# Substitutions in a minibinder against a plasmid stabilization protein

The binder covered a surface of the plasmid stabilization protein formed by a strand near the N-terminus and the helices that follow it. The strand offered backbone hydrogen bonds, while the helices presented hydrophobic side chains bordered by charged ones.

Target sequence: MDKFQIVLSPNVSKDLDSFSDSVYEKIVLALQTLKDNPFPRGKLIKKIQGTKTNYYRLRVDKYRVFYMLEGTRAVILRILGKKDIERFIRNLN

Starting minibinder, 85 residues: MKVFEMPGVRAELRVVDGKRYLVITLWFGEGDLEDVLRFLRRVLRRESEKVREKVLRKVRRFYKYFGKFGEDINVVNVLNLDELQ

Co-folded model of the target and the binder:
Amino acid sequence: MDKFQIVLSPNVSKDLDSFSDSVYEKIVLALQTLKDNPFPRGKLIKKIQGTKTNYYRLRVDKYRVFYMLEGTRAVILRILGKKDIERFIRNLN
Amino acid sequence: MKVFEMPGVRAELRVVDGKRYLVITLWFGEGDLEDVLRFLRRVLRRESEKVREKVLRKVRRFYKYFGKFGEDINVVNVLNLDELQ
């Protein structure tokens, strides 16, 4: 399986700015795992149900990394904590 | 659309729907951080110092954490330059 390229959207750049170095490092480490396999697996990665576009979320402690797949690119859309997750999912198409 | 490249980095300036974006692709195994930062400062020479410093800070932090774990990996950063003003 070919490796996926990680693409950080502008919103994610802002999300990352808000994190401590320790959280930032955990997020970066988790993103590395998407390069080899960004598909649903156990509780770690799930597909968001009920949307026209295929969206996925990766679990990192209390955070969720939301992304979509475009060819061999994993486009990271947001990295959100518990408070913001429900609102984000509701606004997906 | 303007594209600039050197070993370890590709930078593209785009306008989409009237908004200005900088698209940075980094190859951590091919470039030296300080050379990449100097290059990006040149690419952003027409931007304010505030915008340049924000971009360089983000890239430096990114290099520190991604470079540590993914020397053969490339990552694309999309930055909205208008939001950094």

At the start, the binder's fourth strand paired with the target strand, and its second helix lay against the target helices. Every structure and effect below came from a computed model of the interface, not from measurement. Each variant was compared with the parent sequence, meaning the best design up to that point.

1. Y65F was scored, and the predicted verdict was neutral. Y65, in the binder's second helix, had hydrogen-bonded to target D21 and rested against D21, Y24, E25 and V28. Phenylalanine kept that packing without the hydrogen bond, and binder K64 gained a salt bridge to D21. The ring therefore seemed to matter more than its hydroxyl. The parent sequence kept tyrosine.

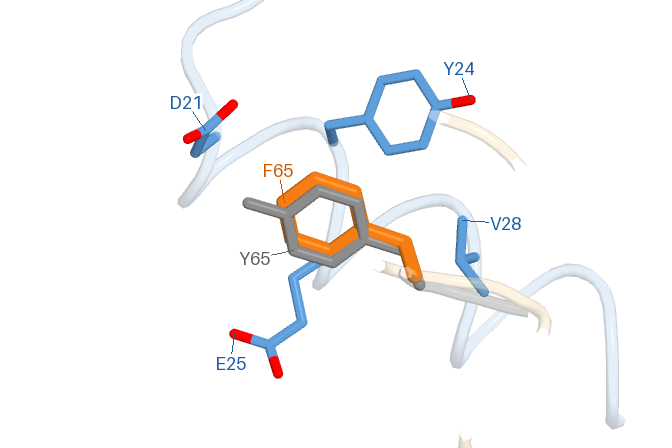
Y65F, with the old side chain in gray, the new one in orange, and target D21, Y24, E25 and V28 in blue. Here and below, any dashes link polar atoms that lie close in one sampled model; only those that persist from model to model count as bonds in the text.

2. Under the F62L variant, interaction with the target was predicted to be favoured. Binder F62 had leaned on target L8, whereas leucine only grazed L16 and Y24. The pose shifted and binder F66 gained contact with target L8 and L16, although binder K68 lost its salt bridge to E25. The smaller side chain may have let the helix settle differently. F62L was carried forward.

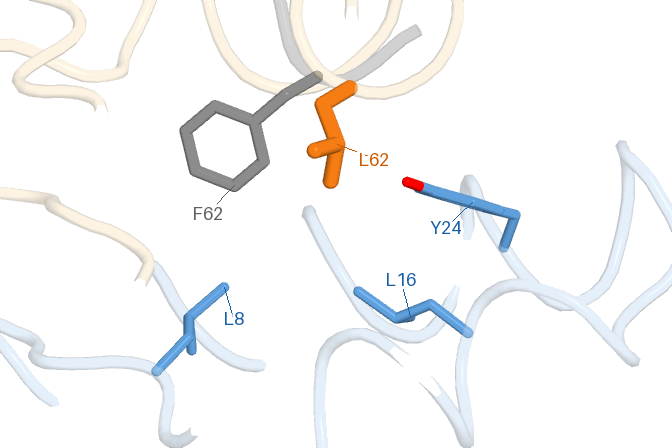
F62L beside target L8, L16 and Y24.

3. Swapped into the parent sequence, L62K severely impaired predicted binding. Unlike leucine, the lysine reached target S13 with a hydrogen bond and D17 with a salt bridge. Both were already partners of binder K58, which lost its hydrogen bonds to S13. Two lysines a helical turn apart probably competed for the same site, and leucine stayed.

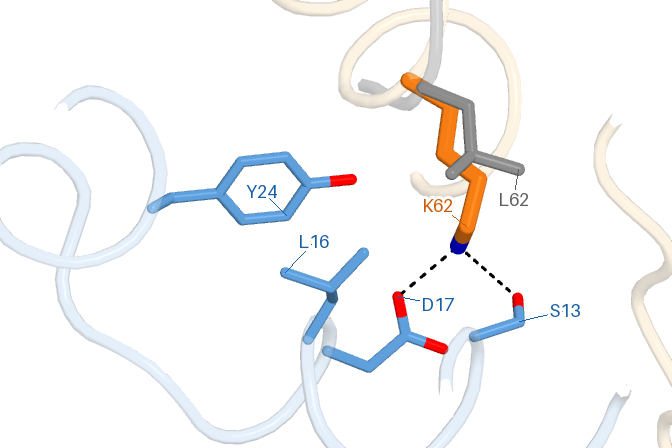
L62K with target S13, L16, D17 and Y24.

4. In this binder, Y65R sharply reduced predicted binding. Tyrosine had covered target D21, Y24, E25 and V28, but the arginine variant could not be placed reliably, leaving no new contacts to interpret. A flexible, charged chain was plausibly a poor replacement for the ring, even with acidic target residues nearby. The substitution was dropped.

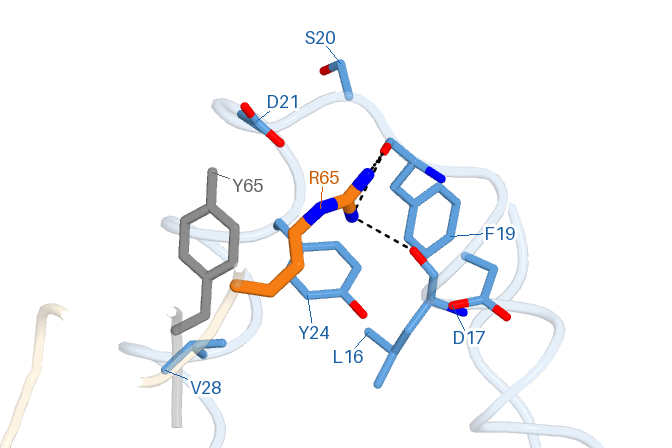
Y65R with target L16, D17, F19, S20, D21, Y24 and V28.

5. The computed verdict on V76I was a gain. Both residues, in the binder's fourth strand, made a backbone hydrogen bond with target L8 and touched P10. The differences lay elsewhere: binder F66 gained target Y24 and binder F69 gained L29 and Q32, while binder Y65 lost V28. Isoleucine keeps the β-branching that suits a strand, and its extra carbon may have adjusted the overall fit. V76I joined F62L in the parent sequence.

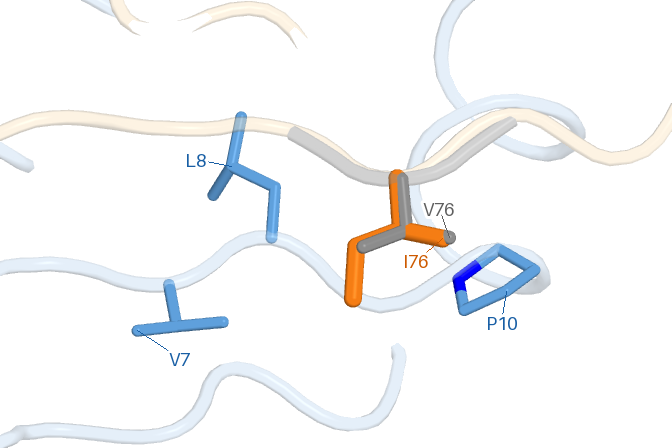
V76I beside target V7, L8 and P10.

6. With I73W, the modelled interaction was essentially unaffected. At the start of the binder's fourth strand, isoleucine had contacted target I6, L8 and K35, and tryptophan exchanged L8 for Q32 in a shifted pose. Binder K68 regained its salt bridge to target E25, but binder F66 lost L8 and L16. These changes appeared to cancel, and I73 remained.

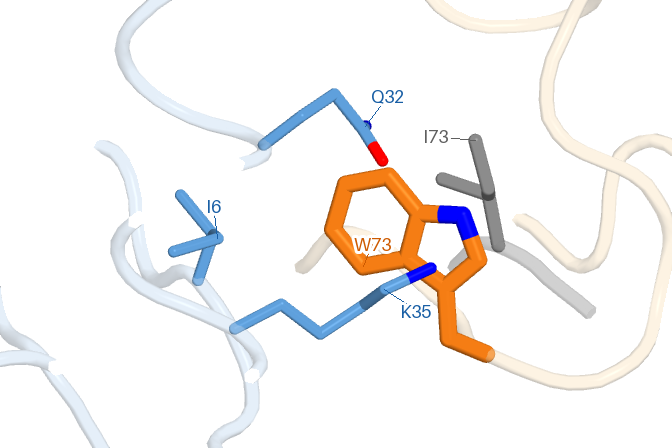
I73W near target I6, Q32 and K35, with the old binder laid onto the new pose.

7. Introduced into the parent sequence, Y65W impaired predicted binding. Tryptophan covered the same target residues, D21, Y24 and E25, but lost the hydrogen bond to D21, while binder K64 gained a salt bridge there. Phenylalanine had made that same exchange without penalty, so the bulk of the indole was the likelier problem. Tyrosine was retained.

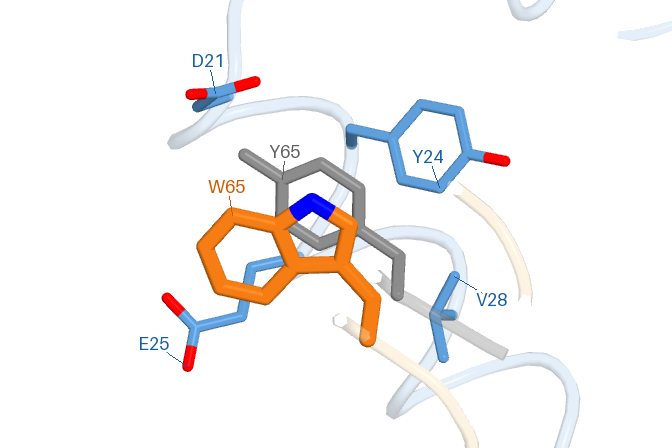
Y65W against target D21, Y24, E25 and V28.

8. In this binder, F66Y did not appreciably alter predicted binding. From the second helix, F66 had reached a hydrophobic patch of target L8, L16, Y24, V28 and L31. In a shifted pose, tyrosine lay against V28 and Q32, hydrogen-bonding to Q32 and the V28 backbone. The polar bonds may have offset the lost packing, and the parent sequence kept F66.

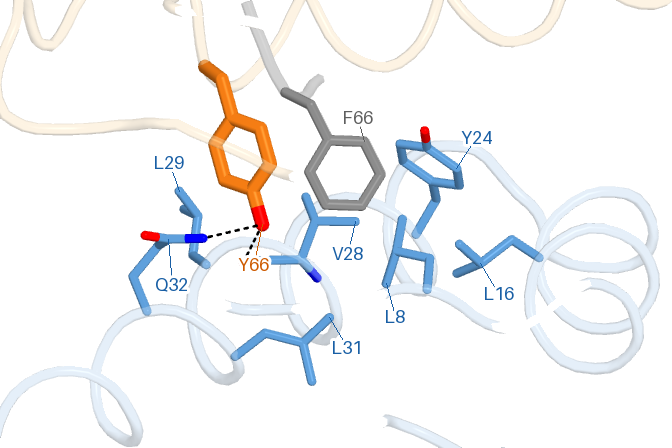
F66Y among target L8, L16, Y24, V28, L29, L31 and Q32.

9. K58Y was scored as neutral in the prediction. The lysine, in the binder's second helix, had hydrogen-bonded to target S13 and formed a salt bridge with D17, whereas tyrosine simply rested on S13. The pose moved, and binder R61 gained a hydrogen bond to the target S20 backbone. The lysine's bonds thus seemed replaceable, though K58 stayed.

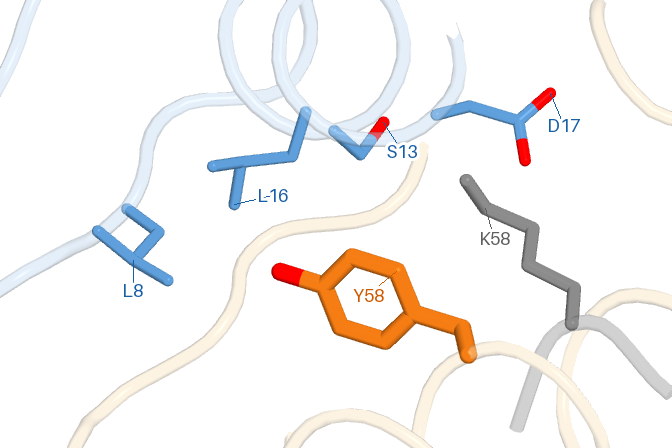
K58Y with target L8, S13, L16 and D17.

10. Under the D72S variant, interaction was predicted to be strongly disfavoured. D72, in the binder loop leading into the fourth strand, had touched target Q5 and made a backbone hydrogen bond with I6. Serine kept that bond, hydrogen-bonded to target D2 and touched K35, while binder I73 lost L8. These contacts did not explain so large a loss, and D72 was kept.

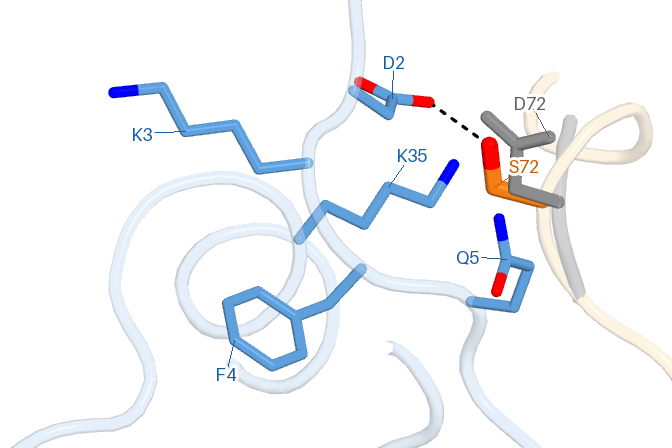
D72S near target D2, K3, F4, Q5 and K35.

11. Swapped into the parent sequence, N74T left predicted binding about the same. Threonine reproduced asparagine's backbone hydrogen bonds with target I6 and L8 and its contact with V7. This strand position appeared to work mostly through its main chain, which would explain the tolerance. The substitution was not carried forward.

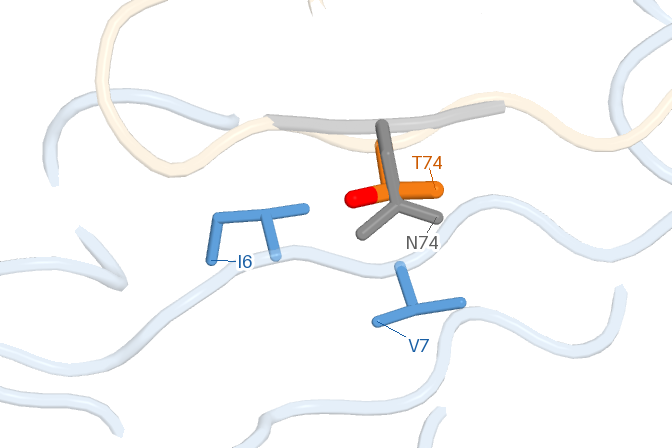
N74T alongside target I6 and V7.

12. In this binder, L62N boosted predicted binding. Where leucine had only brushed target L16 and Y24, asparagine hydrogen-bonded to Y24. Binder R61 also gained a bond to the target S20 backbone and binder Y21 met P10, although binder K58 and Y65 each lost a hydrogen bond. Taken with phenylalanine and lysine, this suggested that position 62 suited a compact, uncharged residue, preferably one able to bond to Y24. N62 entered the parent sequence.

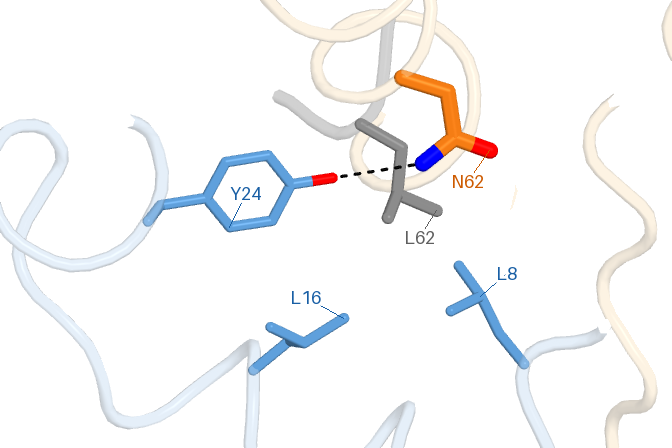
L62N beside target L8, L16 and Y24.

13. For D72A, the computed verdict was a large loss. In the new parent sequence, binder D72 made a backbone hydrogen bond with target F4 and touched K35. Alanine kept only the K35 contact, and binder G70 and N74 both lost hold of target K3. Since serine had also fared badly, the carboxylate may have shaped the loop or complemented the nearby target lysines. Aspartate stayed.

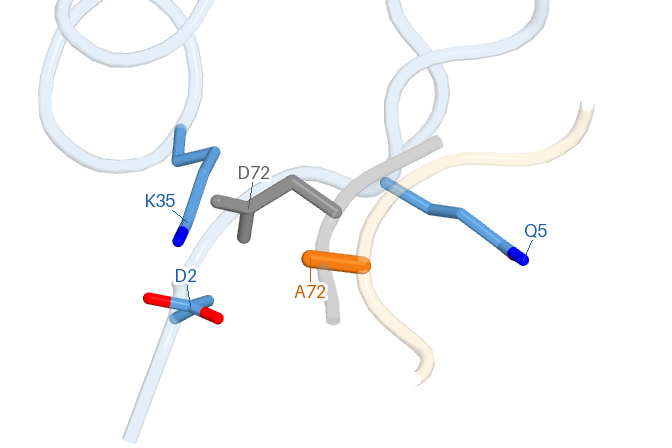
D72A near target D2, Q5 and K35, with the old binder laid onto the new pose.

14. With N77L, the modelled interaction was disfavoured. N77, in the binder's fourth strand, had made only glancing contact with target L8 and S13, and leucine skimmed L8 alone. Binder D72 lost its backbone bond to target F4, perhaps reflecting disturbed strand pairing, but the local contacts offered little explanation. N77 was retained.

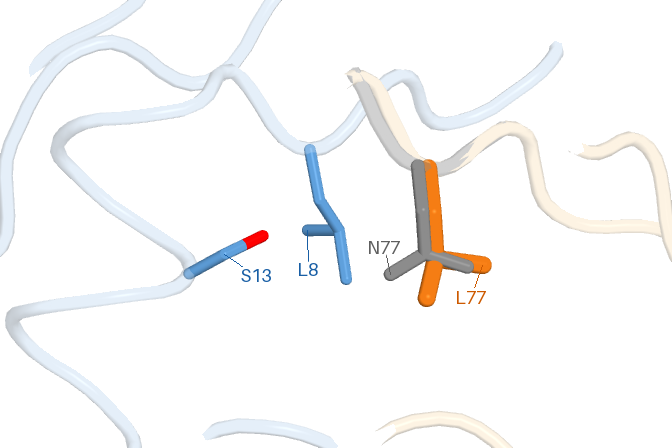
N77L with target L8 and S13.

15. Placed in the parent sequence, L79Q greatly impaired predicted binding. Leucine, further along the same strand, had scarcely reached target S13, and glutamine hydrogen-bonded to it. However, binder K58, R61 and G70 lost hydrogen bonds to target S13, S20 and K3, respectively. Leucine may have supported the binder's own packing in a way that one new bond could not replace. The variant was set aside.

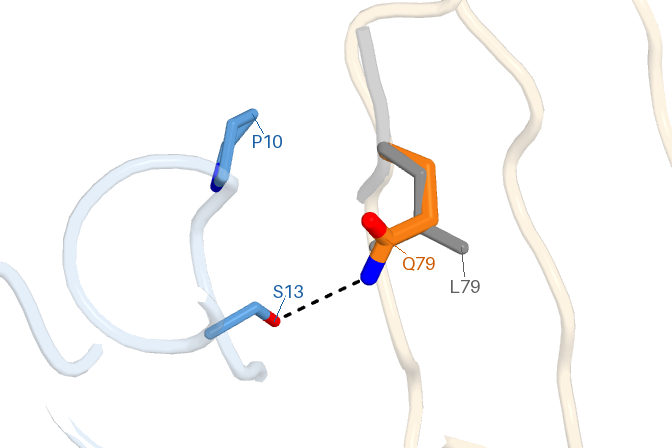
L79Q near target P10 and S13.

16. In this binder, R61E sharply reduced predicted binding. From the second helix, arginine had hydrogen-bonded to the backbone of target L16, F19 and S20, formed a salt bridge with D21 and lain against Y24. Glutamate held no lasting contact, the pose shifted, and binder N62 lost its bond to Y24. A carboxylate cannot donate hydrogen bonds to backbone carbonyls, and it was probably repelled by D21. R61 stayed.

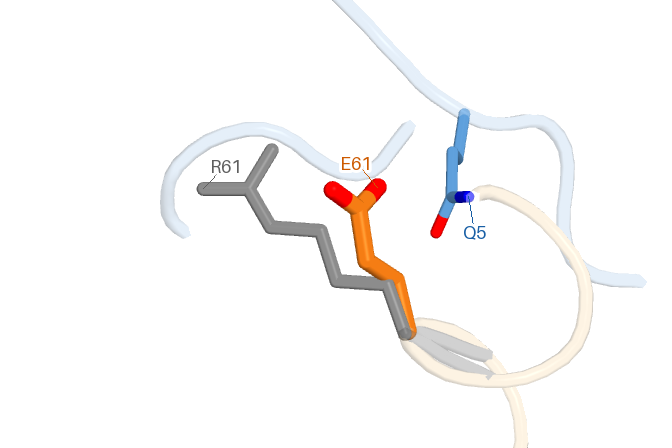
R61E with target Q5, the old binder being laid onto the new pose.

The best design overall was F62N/V76I relative to the start, with position 62 having passed through leucine. Its predicted binding was far better than that of the starting sequence, and its interface was modelled with confidence.

Final sequence: MKVFEMPGVRAELRVVDGKRYLVITLWFGEGDLEDVLRFLRRVLRRESEKVREKVLRKVRRNYKYFGKFGEDINVINVLNLDELQ

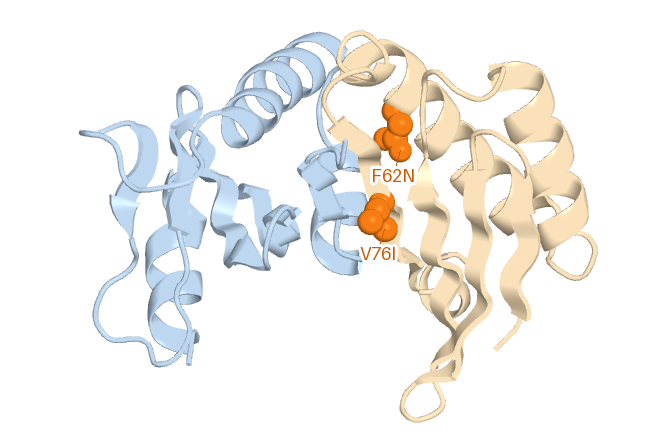
The whole final complex, with the target in pale blue, the binder in pale orange and the F62N/V76I side chains as orange spheres.

Against the target helices, the predictions favoured arginine at binder position 61, bonding to the backbone of L16, F19 and S20 and pairing with D21. Next to it they preferred a compact, neutral hydrogen-bonding residue at 62, and a single aromatic ring at each of 65 and 66, where phenylalanine and tyrosine did about equally well. Binder F69 extended the packing to target L29 and Q32. Binder K58, K68 and E83 supplied salt bridges to D17, E25 and K14, although the first appeared dispensable and the other two were not varied.

Along the target strand, the predictions favoured backbone pairing from binder positions 72, 74, 76 and 78 to target F4, I6 and L8, with aspartate at 72 and isoleucine over valine at 76. Binder positions 73 and 74 each tolerated the one substitution tried. The changes predicted to hurt the binder were charge reversal at 61, lysine at 62, arginine or tryptophan at 65, serine or alanine at 72, leucine at 77 and glutamine at 79. Several of these added a hydrogen bond to the target, so a new contact is best judged together with what the rest of the modelled interface gives up.